# Design review: a nanobody against a Gordonia TY-Chap protein

The target was the TY-Chap C-terminal domain-containing protein from Gordonia.

Target sequence: MEYRNQLESLMTLTAEQVDQACAGERINALVTLCYDEYLELRELAEEERANDADDRYAFYLQEASAWRDTARLLREIQAGGAATERAARSA

Starting nanobody, numbered sequentially along the chain: QLQLVESGGGLVQAGGSMRLSCAASGSISLISMGWHRQAPGKQRELVAAIRGDGTYYDDSVKGRFTISRDNTKNTVYLQMNSLKVEDTAVYYCARVQVRRGYADYWGQGTQVTVSS

The predicted pose of the binder on its target:
Amino acid sequence: MEYRNQLESLMTLTAEQVDQACAGERINALVTLCYDEYLELRELAEEERANDADDRYAFYLQEASAWRDTARLLREIQAGGAATERAARSA
Amino acid sequence: QLQLVESGGGLVQAGGSMRLSCAASGSISLISMGWHRQAPGKQRELVAAIRGDGTYYDDSVKGRFTISRDNTKNTVYLQMNSLKVEDTAVYYCARVQVRRGYADYWGQGTQVTVSS
């Protein structure tokens, strides 16, 4: 599975951050970034909904979902590395 | 690599209308695209953004500007109505992350000049 293409299609991380993730670098920091963005966007979406700004609500909620999906993908990259380490140690 | 080319700028009288286009070299259907502008001596500022069916507008342009897109043409549009002299700026298309204040894949920009 080509993780670079999947990360790029989500269009959340910068090009440098995608390079880091694909190299297995800074994964925990990038996951933290994604969760922070997700929560901030959910909070902004709720504020917009409270102010009857449905267009901005939809915008922020969709951006939040992209960050959640990015975090999920980063965890898959991280889990794949852990599984590989377990298999190597078992062998 | 995503490449963006803006077009449609020029000179327009105050109160007039103008439509900017941003042609993308690849699919934009799943990303946030936006227009920024930079007036002389000022920082580049986000004007409008679109993702899916959600839109975002700076308060200074809401009700006058409309962002839209045509995913089959990989093109983003900015329809600008009721133009004011203070709308004069170079307008840039970019991929955006509105909450973070981040943008990349900047086009080269198109000048919009609104005369009184």
């Amino acid at each position: 599975m080509e993780y670079r293409n999947q990360l790029e299609s989500l269009m959340t991380l910068t090009a440098e951050q995608v390079d880091q993730a694909c190299a297995g670098e800074r994964i925990n920091a990038l996951v933290t970034l994604c969760y922070d963005e997700y929560l901030e966007l959910r909070e902004l979406a709720e504020e917009e909904r409270a102010n009857d700004a449905d267009d901005r609500y939809a915008f922020y909620l969709q951006e939040a979902s992209a960050w959640r999906d990015t975090a999920r993908l980063l965890r898959e990259i991280q889990a794949g590395g852990a599984a590989t380490e377990r298999a190597a140690r078992s062998a | 690599q995503l490449q963006l080319v803006e077009s449609g700028g020029g000179l327009v009288q105050a109160g007039g209308s103008m439509r900017l286009s941003c042609a993308a070299s690849g699919s934009i259907s799943l990303i946030s695209m936006g227009w920024h502008r930079q007036a002389p001596g000022k920082q580049r500022e986000l004007v409008a953004a679109i993702r899916g069916d959600g839109t975002y507008y700076d308060d200074s342009v809401k009700g006058r500007f409309t962002i839209s897109r045509d995913n089959t043409k990989n093109t983003v549009y900015l329809q600008m109505n009721s133009l004011k002299v203070e709308d004069t700026a170079v307008y840039y298309c970019a991929r955006v992350q509105v909450r973070r204040g981040y943008a990349d894949y900047w086009g080269q920009g198109t000048q919009v000049t609104v005369s009184s």

All structures and binding effects described here were predicted by computation, and none was measured in a laboratory.

## Positions across the three CDRs

With asparagine in place of Gln97 in the binder's CDR3, predicted binding was about as strong as in the starting design, which remained the reference. Neither version could be placed reliably on the target, so the shorter amide had no contacts to interpret.

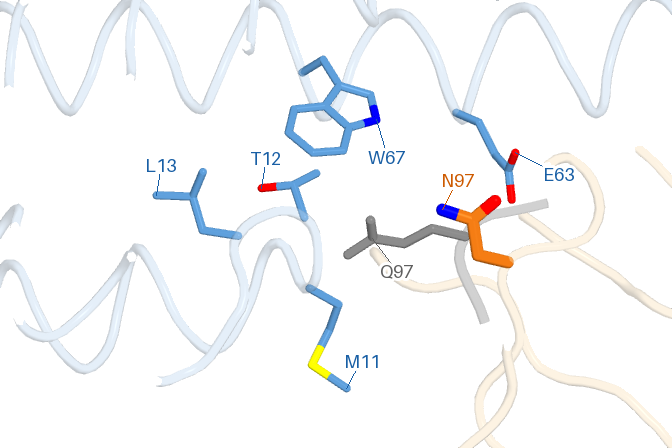
Asparagine (orange) in place of binder Gln97 (gray), with target Met11, Thr12, Glu63 and Trp67 in blue. Only one of the repeated predictions is pictured each time, with dashes for its possible hydrogen bonds; the discussion ignores those that don't recur across predictions.

Calculations indicated that leucine in place of Tyr56 in CDR2 favored complex formation. A well-defined complex emerged, with the leucine resting against target Arg56, Phe59 and Tyr60. A compact hydrophobic side chain probably fitted this largely aromatic patch better than the bulkier tyrosine. The variant became the reference.

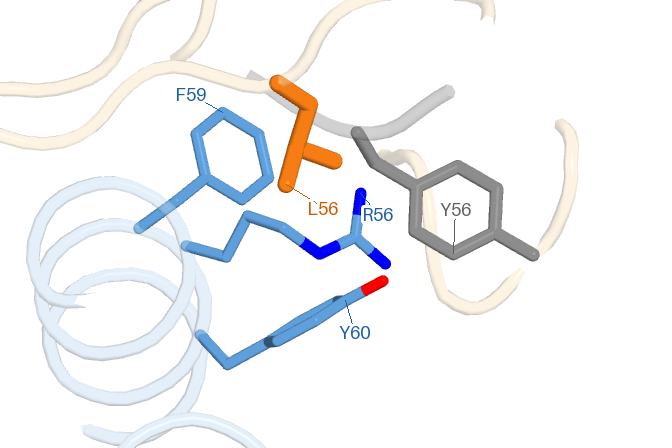
Leucine in place of binder Tyr56, with target Arg56, Phe59 and Tyr60.

Isoleucine in place of Ser32 in CDR1, together with alanine in place of Gly54 in CDR2, produced weaker predicted binding. The serine had lain against target Phe59 and hydrogen-bonded to Glu63, while the glycine had grazed target Asp55, Ala58, Phe59 and Gln62. The variant had no reliable placement, and either larger side chain could have caused crowding.

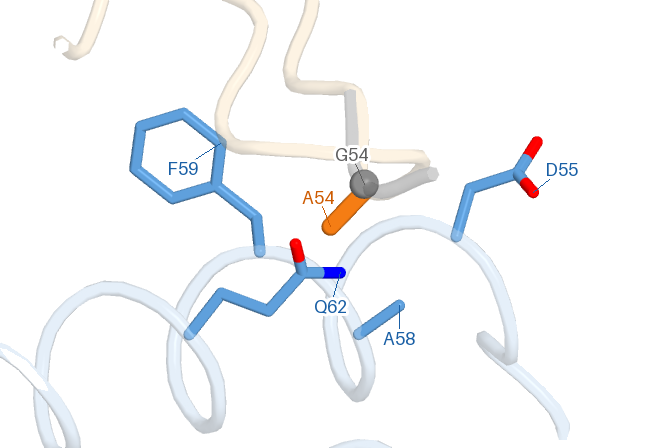
Alanine in place of binder Gly54, overlaid on the reference pose, with target Asp55, Ala58, Phe59 and Gln62.

For asparagine in place of Gly52 and isoleucine in place of Gly54, both in CDR2, the computed verdict was unfavorable. Both glycines had lightly contacted target Gln62, and without them the binding mode became uncertain. The loop may have needed glycine's small size or backbone freedom, though this step did not separate the positions.

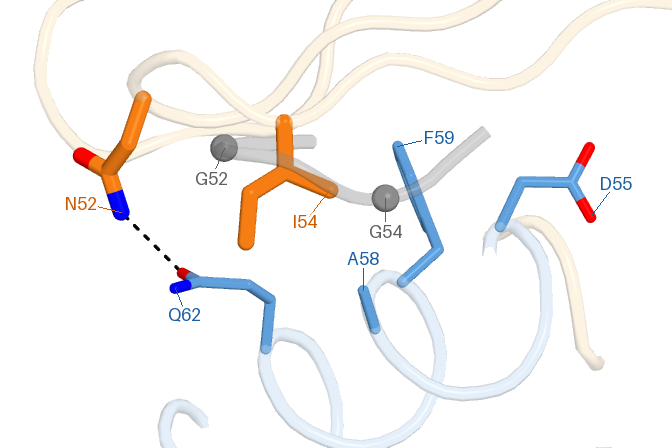
Asparagine and isoleucine in place of binder Gly52 and Gly54, with target Asp55, Ala58, Phe59 and Gln62.

With valine in place of Ile50 in CDR2, modelled binding roughly matched the reference, and isoleucine was kept. Both side chains only brushed target Phe59, consistent with the lost carbon contributing little.

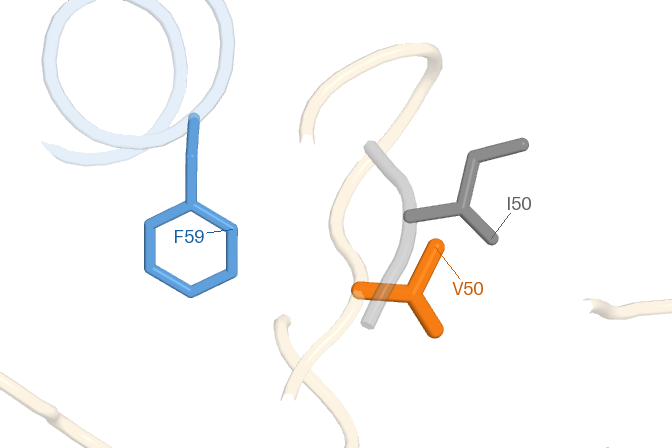
Valine in place of binder Ile50, with target Phe59.

Calculations indicated that glutamate in place of Val98 in CDR3 disfavored complex formation. The valine had sat against target Phe59, with its backbone hydrogen-bonded to target Glu63, whereas the variant gave no dependable complex. Glutamate probably sacrificed hydrophobic contact while bringing like charges together.

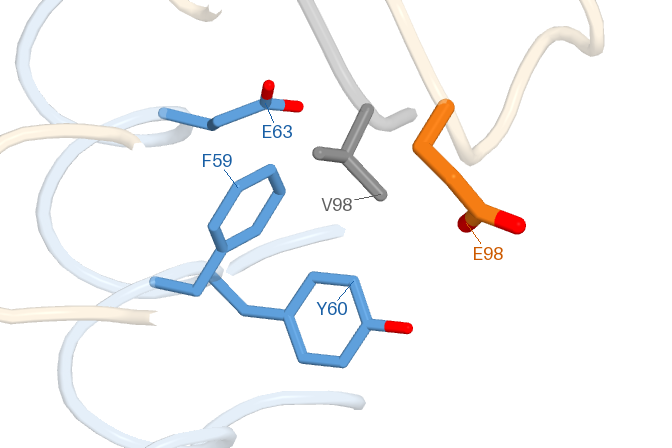
Glutamate in place of binder Val98, with target Phe59, Tyr60 and Glu63.

Histidine in place of Asp53 in CDR2, combined with threonine in place of Gln97 in CDR3, weakened predicted binding. The aspartate had skimmed target Asp55, Ala58 and Gln62, and the glutamine had leaned on target Met11. With no trustworthy structure for the variant, the loss could not be assigned to either substitution.

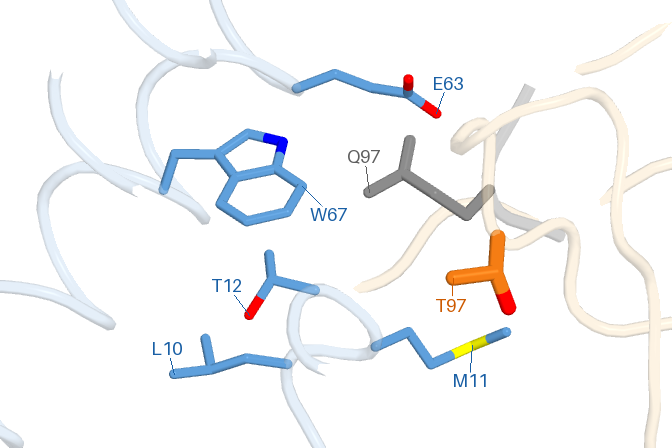
Threonine in place of binder Gln97, overlaid on the reference pose, with target Met11, Thr12, Glu63 and Trp67.

For leucine in place of binder Gln97, the computed verdict was neutral, and glutamine stayed. Packing against target Met11 gave way to glancing contacts with Met11, Thr12, Glu63 and Trp67. Added hydrophobicity alone apparently offered little here.

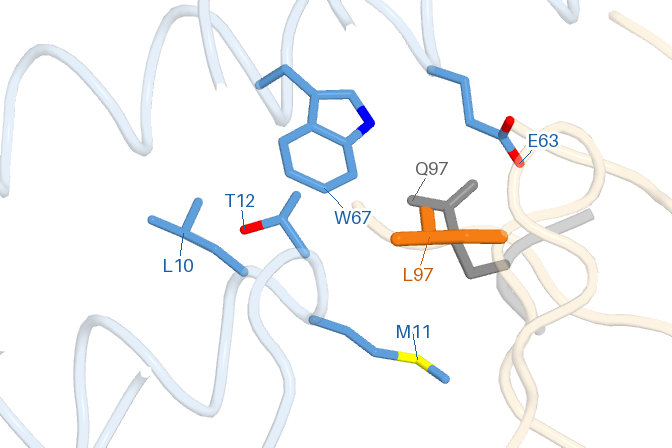
Leucine in place of binder Gln97, with target Met11, Thr12, Glu63 and Trp67.

## CDR2 and the helix around target Phe59

With alanine in place of binder Arg51, predicted binding was stronger than in the reference. The arginine had contacted target Phe59, Gln62 and Glu63 and hydrogen-bonded to the Gln62 backbone, while alanine kept only the packing against Phe59 and Gln62.

Elsewhere, binder Leu2 met target Met11, binder Ser32 settled against target Glu63, and binder Gln97 gained a hydrogen bond to the backbone of target Thr12. Removing the long side chain may have let the nanobody seat more closely. Ala51 joined Leu56 in the reference.

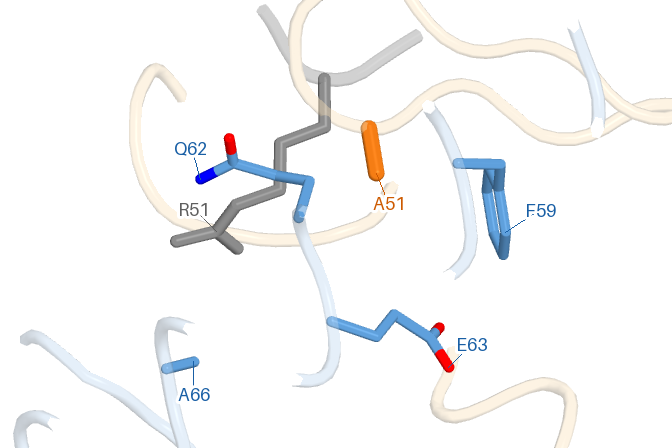
Alanine in place of binder Arg51, with target Phe59, Gln62, Glu63 and Ala66.

Calculations indicated that proline in place of binder Leu56 strongly disfavored complex formation. The leucine had covered target Arg56, Phe59 and Tyr60, and no credible arrangement survived its replacement. Proline probably lacked the reach for this patch and may also have distorted the backbone.

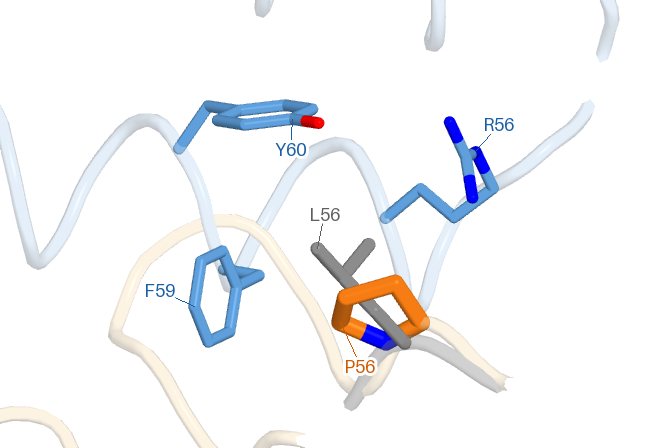
Proline in place of binder Leu56, overlaid on the reference pose, with target Arg56, Phe59 and Tyr60.

## CDR1 and CDR3 between target Met11 and Glu63

Alanine in place of binder Ser32, together with tyrosine in place of binder Gln97, produced much tighter predicted binding. Position 32 gave up its hydrogen bond to target Glu63 but stayed against that residue and also met target Phe59. The glutamine had hydrogen-bonded to the backbone of target Met11 and Thr12, and tyrosine kept the bond to Met11. Binder Arg95 gained a hydrogen bond to the backbone of target Leu10.

A better overall fit may have outweighed the lost polar contacts, but this step alone could credit neither substitution. Both entered the reference.

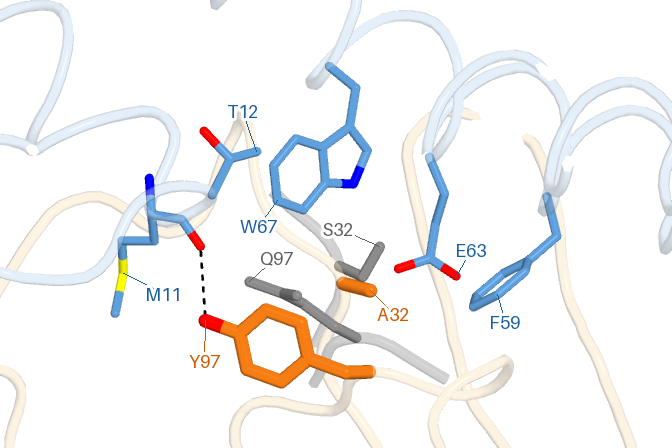
Alanine and tyrosine in place of binder Ser32 and Gln97, with target Met11, Thr12, Phe59, Glu63 and Trp67.

## CDR2 along target Asp55 to Gln62

For histidine in place of binder Gly52, the computed verdict was strongly unfavorable. The glycine's faint contact with target Gln62 became a hydrogen bond from the histidine backbone. However, binder Ala32 parted from target Glu63, binder Ala51 parted from target Gln62, and binder Thr55 lost its backbone pairing with target Asp55. Accommodating the ring seemed to cost more than the new bond returned.

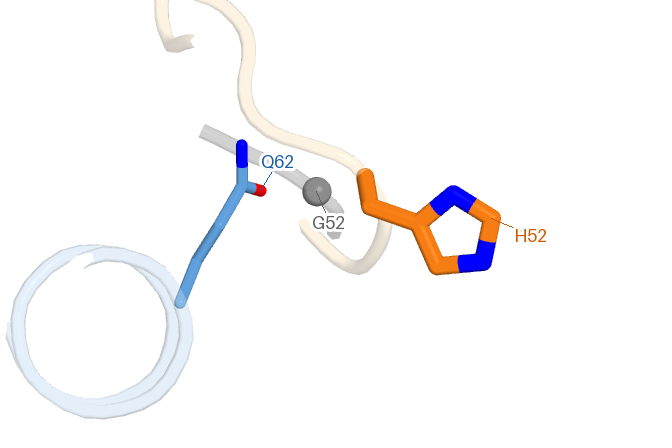
Histidine in place of binder Gly52, with target Gln62.

With methionine in place of binder Ile50, modelled binding was weaker than in the reference. Both residues made only marginal contact with target Phe59, and binder Ile31 even gained packing against target Leu10. The contacts did not explain the decline.

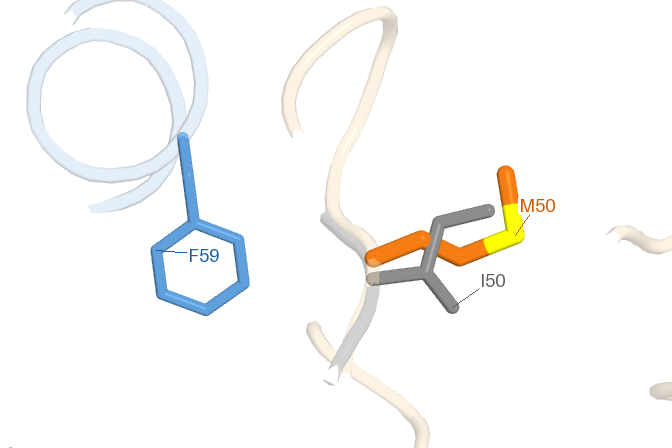
Methionine in place of binder Ile50, with target Phe59.

Calculations indicated that serine in place of binder Ala51, with arginine in place of binder Tyr57, strongly disfavored complex formation. The alanine had nestled against target Phe59 and Gln62, the tyrosine had just reached target Arg56, and the variant lacked a clear binding mode. A hydroxyl beside the target's phenyl ring or a positive charge near its arginine could each have been responsible.

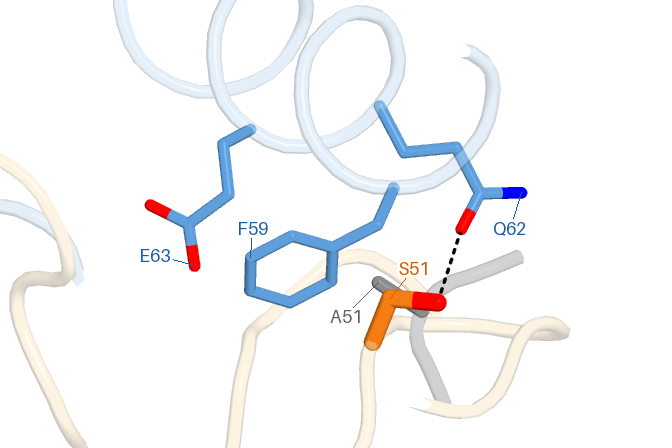
Serine in place of binder Ala51, with target Phe59, Gln62 and Glu63.

Isoleucine in place of binder Thr55, with tyrosine in place of binder Leu56, produced much weaker predicted binding. The threonine backbone had paired with that of target Asp55, and the leucine had engaged target Arg56, Phe59 and Tyr60. Like the earlier designs carrying Tyr56, this one could not be placed reliably. That pointed toward the tyrosine, although isoleucine was never tested alone.

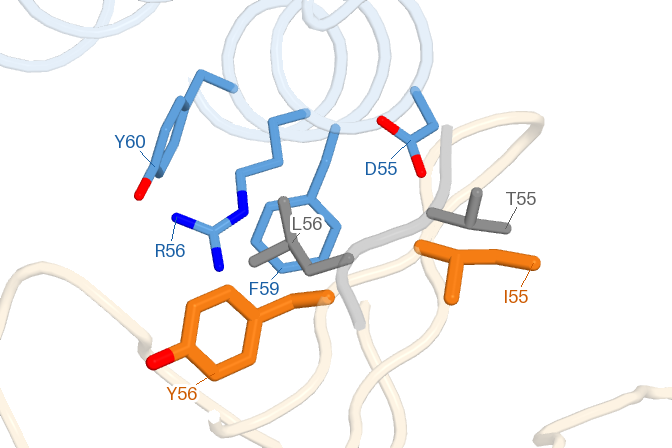
Isoleucine and tyrosine in place of binder Thr55 and Leu56, with target Asp55, Arg56, Phe59 and Tyr60.

## The target's Met11 loop and Phe59 patch

For tyrosine in place of Ile31 in CDR1, the computed verdict was strongly unfavorable. The isoleucine had pressed against target Met11, and the variant yielded no convincing complex. The larger, rigid ring may not have fitted beside the target loop.

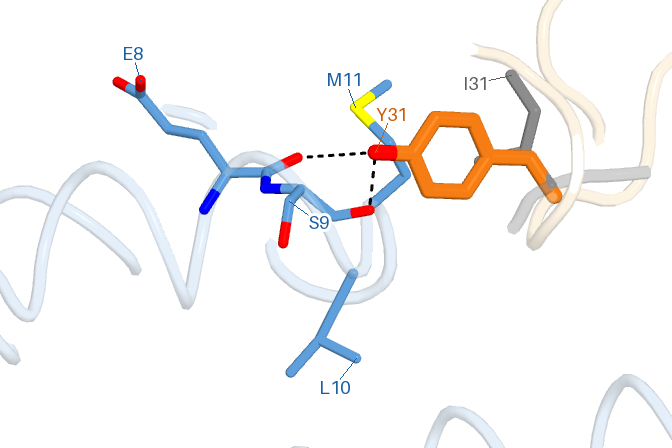
Tyrosine in place of binder Ile31, with target Glu8, Ser9, Leu10 and Met11.

With isoleucine in place of binder Ala51, predicted binding was far weaker than in the reference. Alanine's fit against target Phe59 and Gln62 gave way to an uncertain placement. Since the longer but flexible arginine had allowed a defined complex, branching close to the backbone was a likelier problem than size alone.

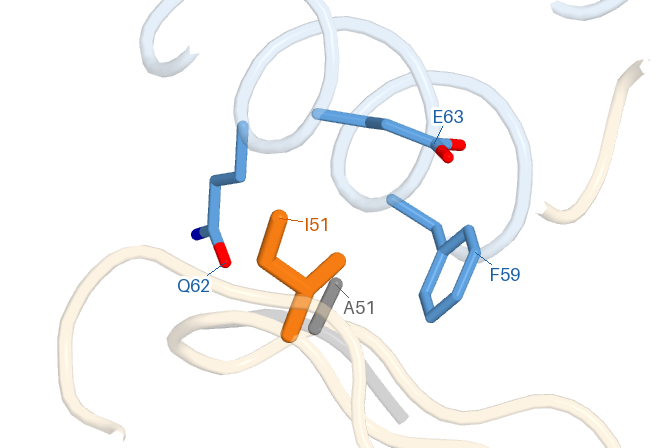
Isoleucine in place of binder Ala51, with target Phe59, Gln62 and Glu63.

Calculations indicated that leucine in place of binder Tyr97 strongly disfavored complex formation. The hydrogen bond to the backbone of target Met11 disappeared, leaving light contacts with target Met11, Thr12, Glu63 and Trp67. Binder Lys62 also came close to the like-charged target Arg56. Because leucine had earlier matched glutamine here, the result suggested that tyrosine contributed to the gain it had shared with binder Ala32.

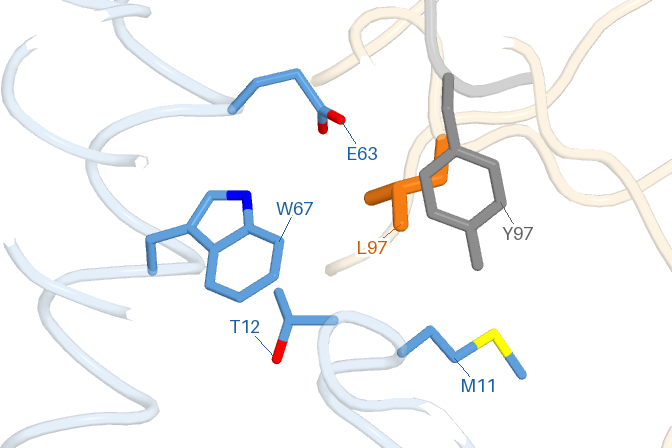
Leucine in place of binder Tyr97, with target Met11, Thr12, Glu63 and Trp67.

## The whole interface

The best design carried alanine in place of Ser32, alanine in place of Arg51, leucine in place of Tyr56 and tyrosine in place of Gln97. It was predicted to bind far better than the starting nanobody, through a confidently modelled interface.

Final sequence: QLQLVESGGGLVQAGGSMRLSCAASGSISLIAMGWHRQAPGKQRELVAAIAGDGTLYDDSVKGRFTISRDNTKNTVYLQMNSLKVEDTAVYYCARVYVRRGYADYWGQGTQVTVSS

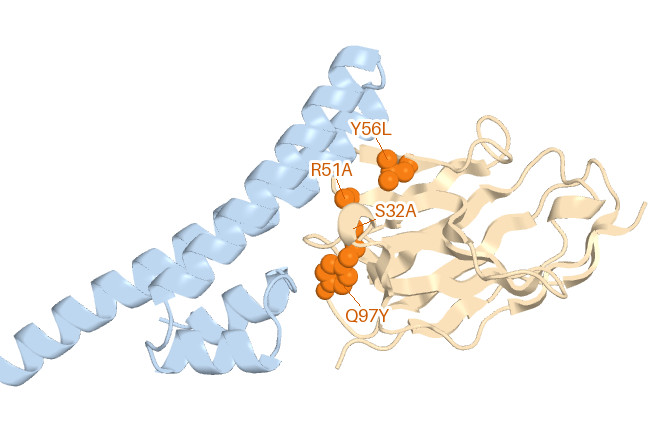
The final complex, with the target in pale blue, the binder in pale orange and the side chains that differ from the start as orange spheres.

The predictions favored compact nonpolar side chains around target Phe59, supplied by binder Ala32, Ala49, Ala51, Leu56 and Val98. They also favored keeping binder Gly52, possibly Gly54, and the backbone pairing of binder Thr55 with target Asp55.

At target Leu10 and Met11, they favored packing from binder Leu2, Leu30, Ile31 and Tyr105, with binder Arg95 and Tyr97 hydrogen-bonding to the target backbone. The target's acidic patch was met by positive charge: binder Arg99 formed salt bridges with target Glu37 and Glu40, and binder Arg100 with Glu37, though neither arginine was varied.

The predictions argued against proline or tyrosine at binder position 56, a bulky ring at 31 or 52, methionine at 50, branching at 51, negative charge at 98 and leucine in place of Tyr97.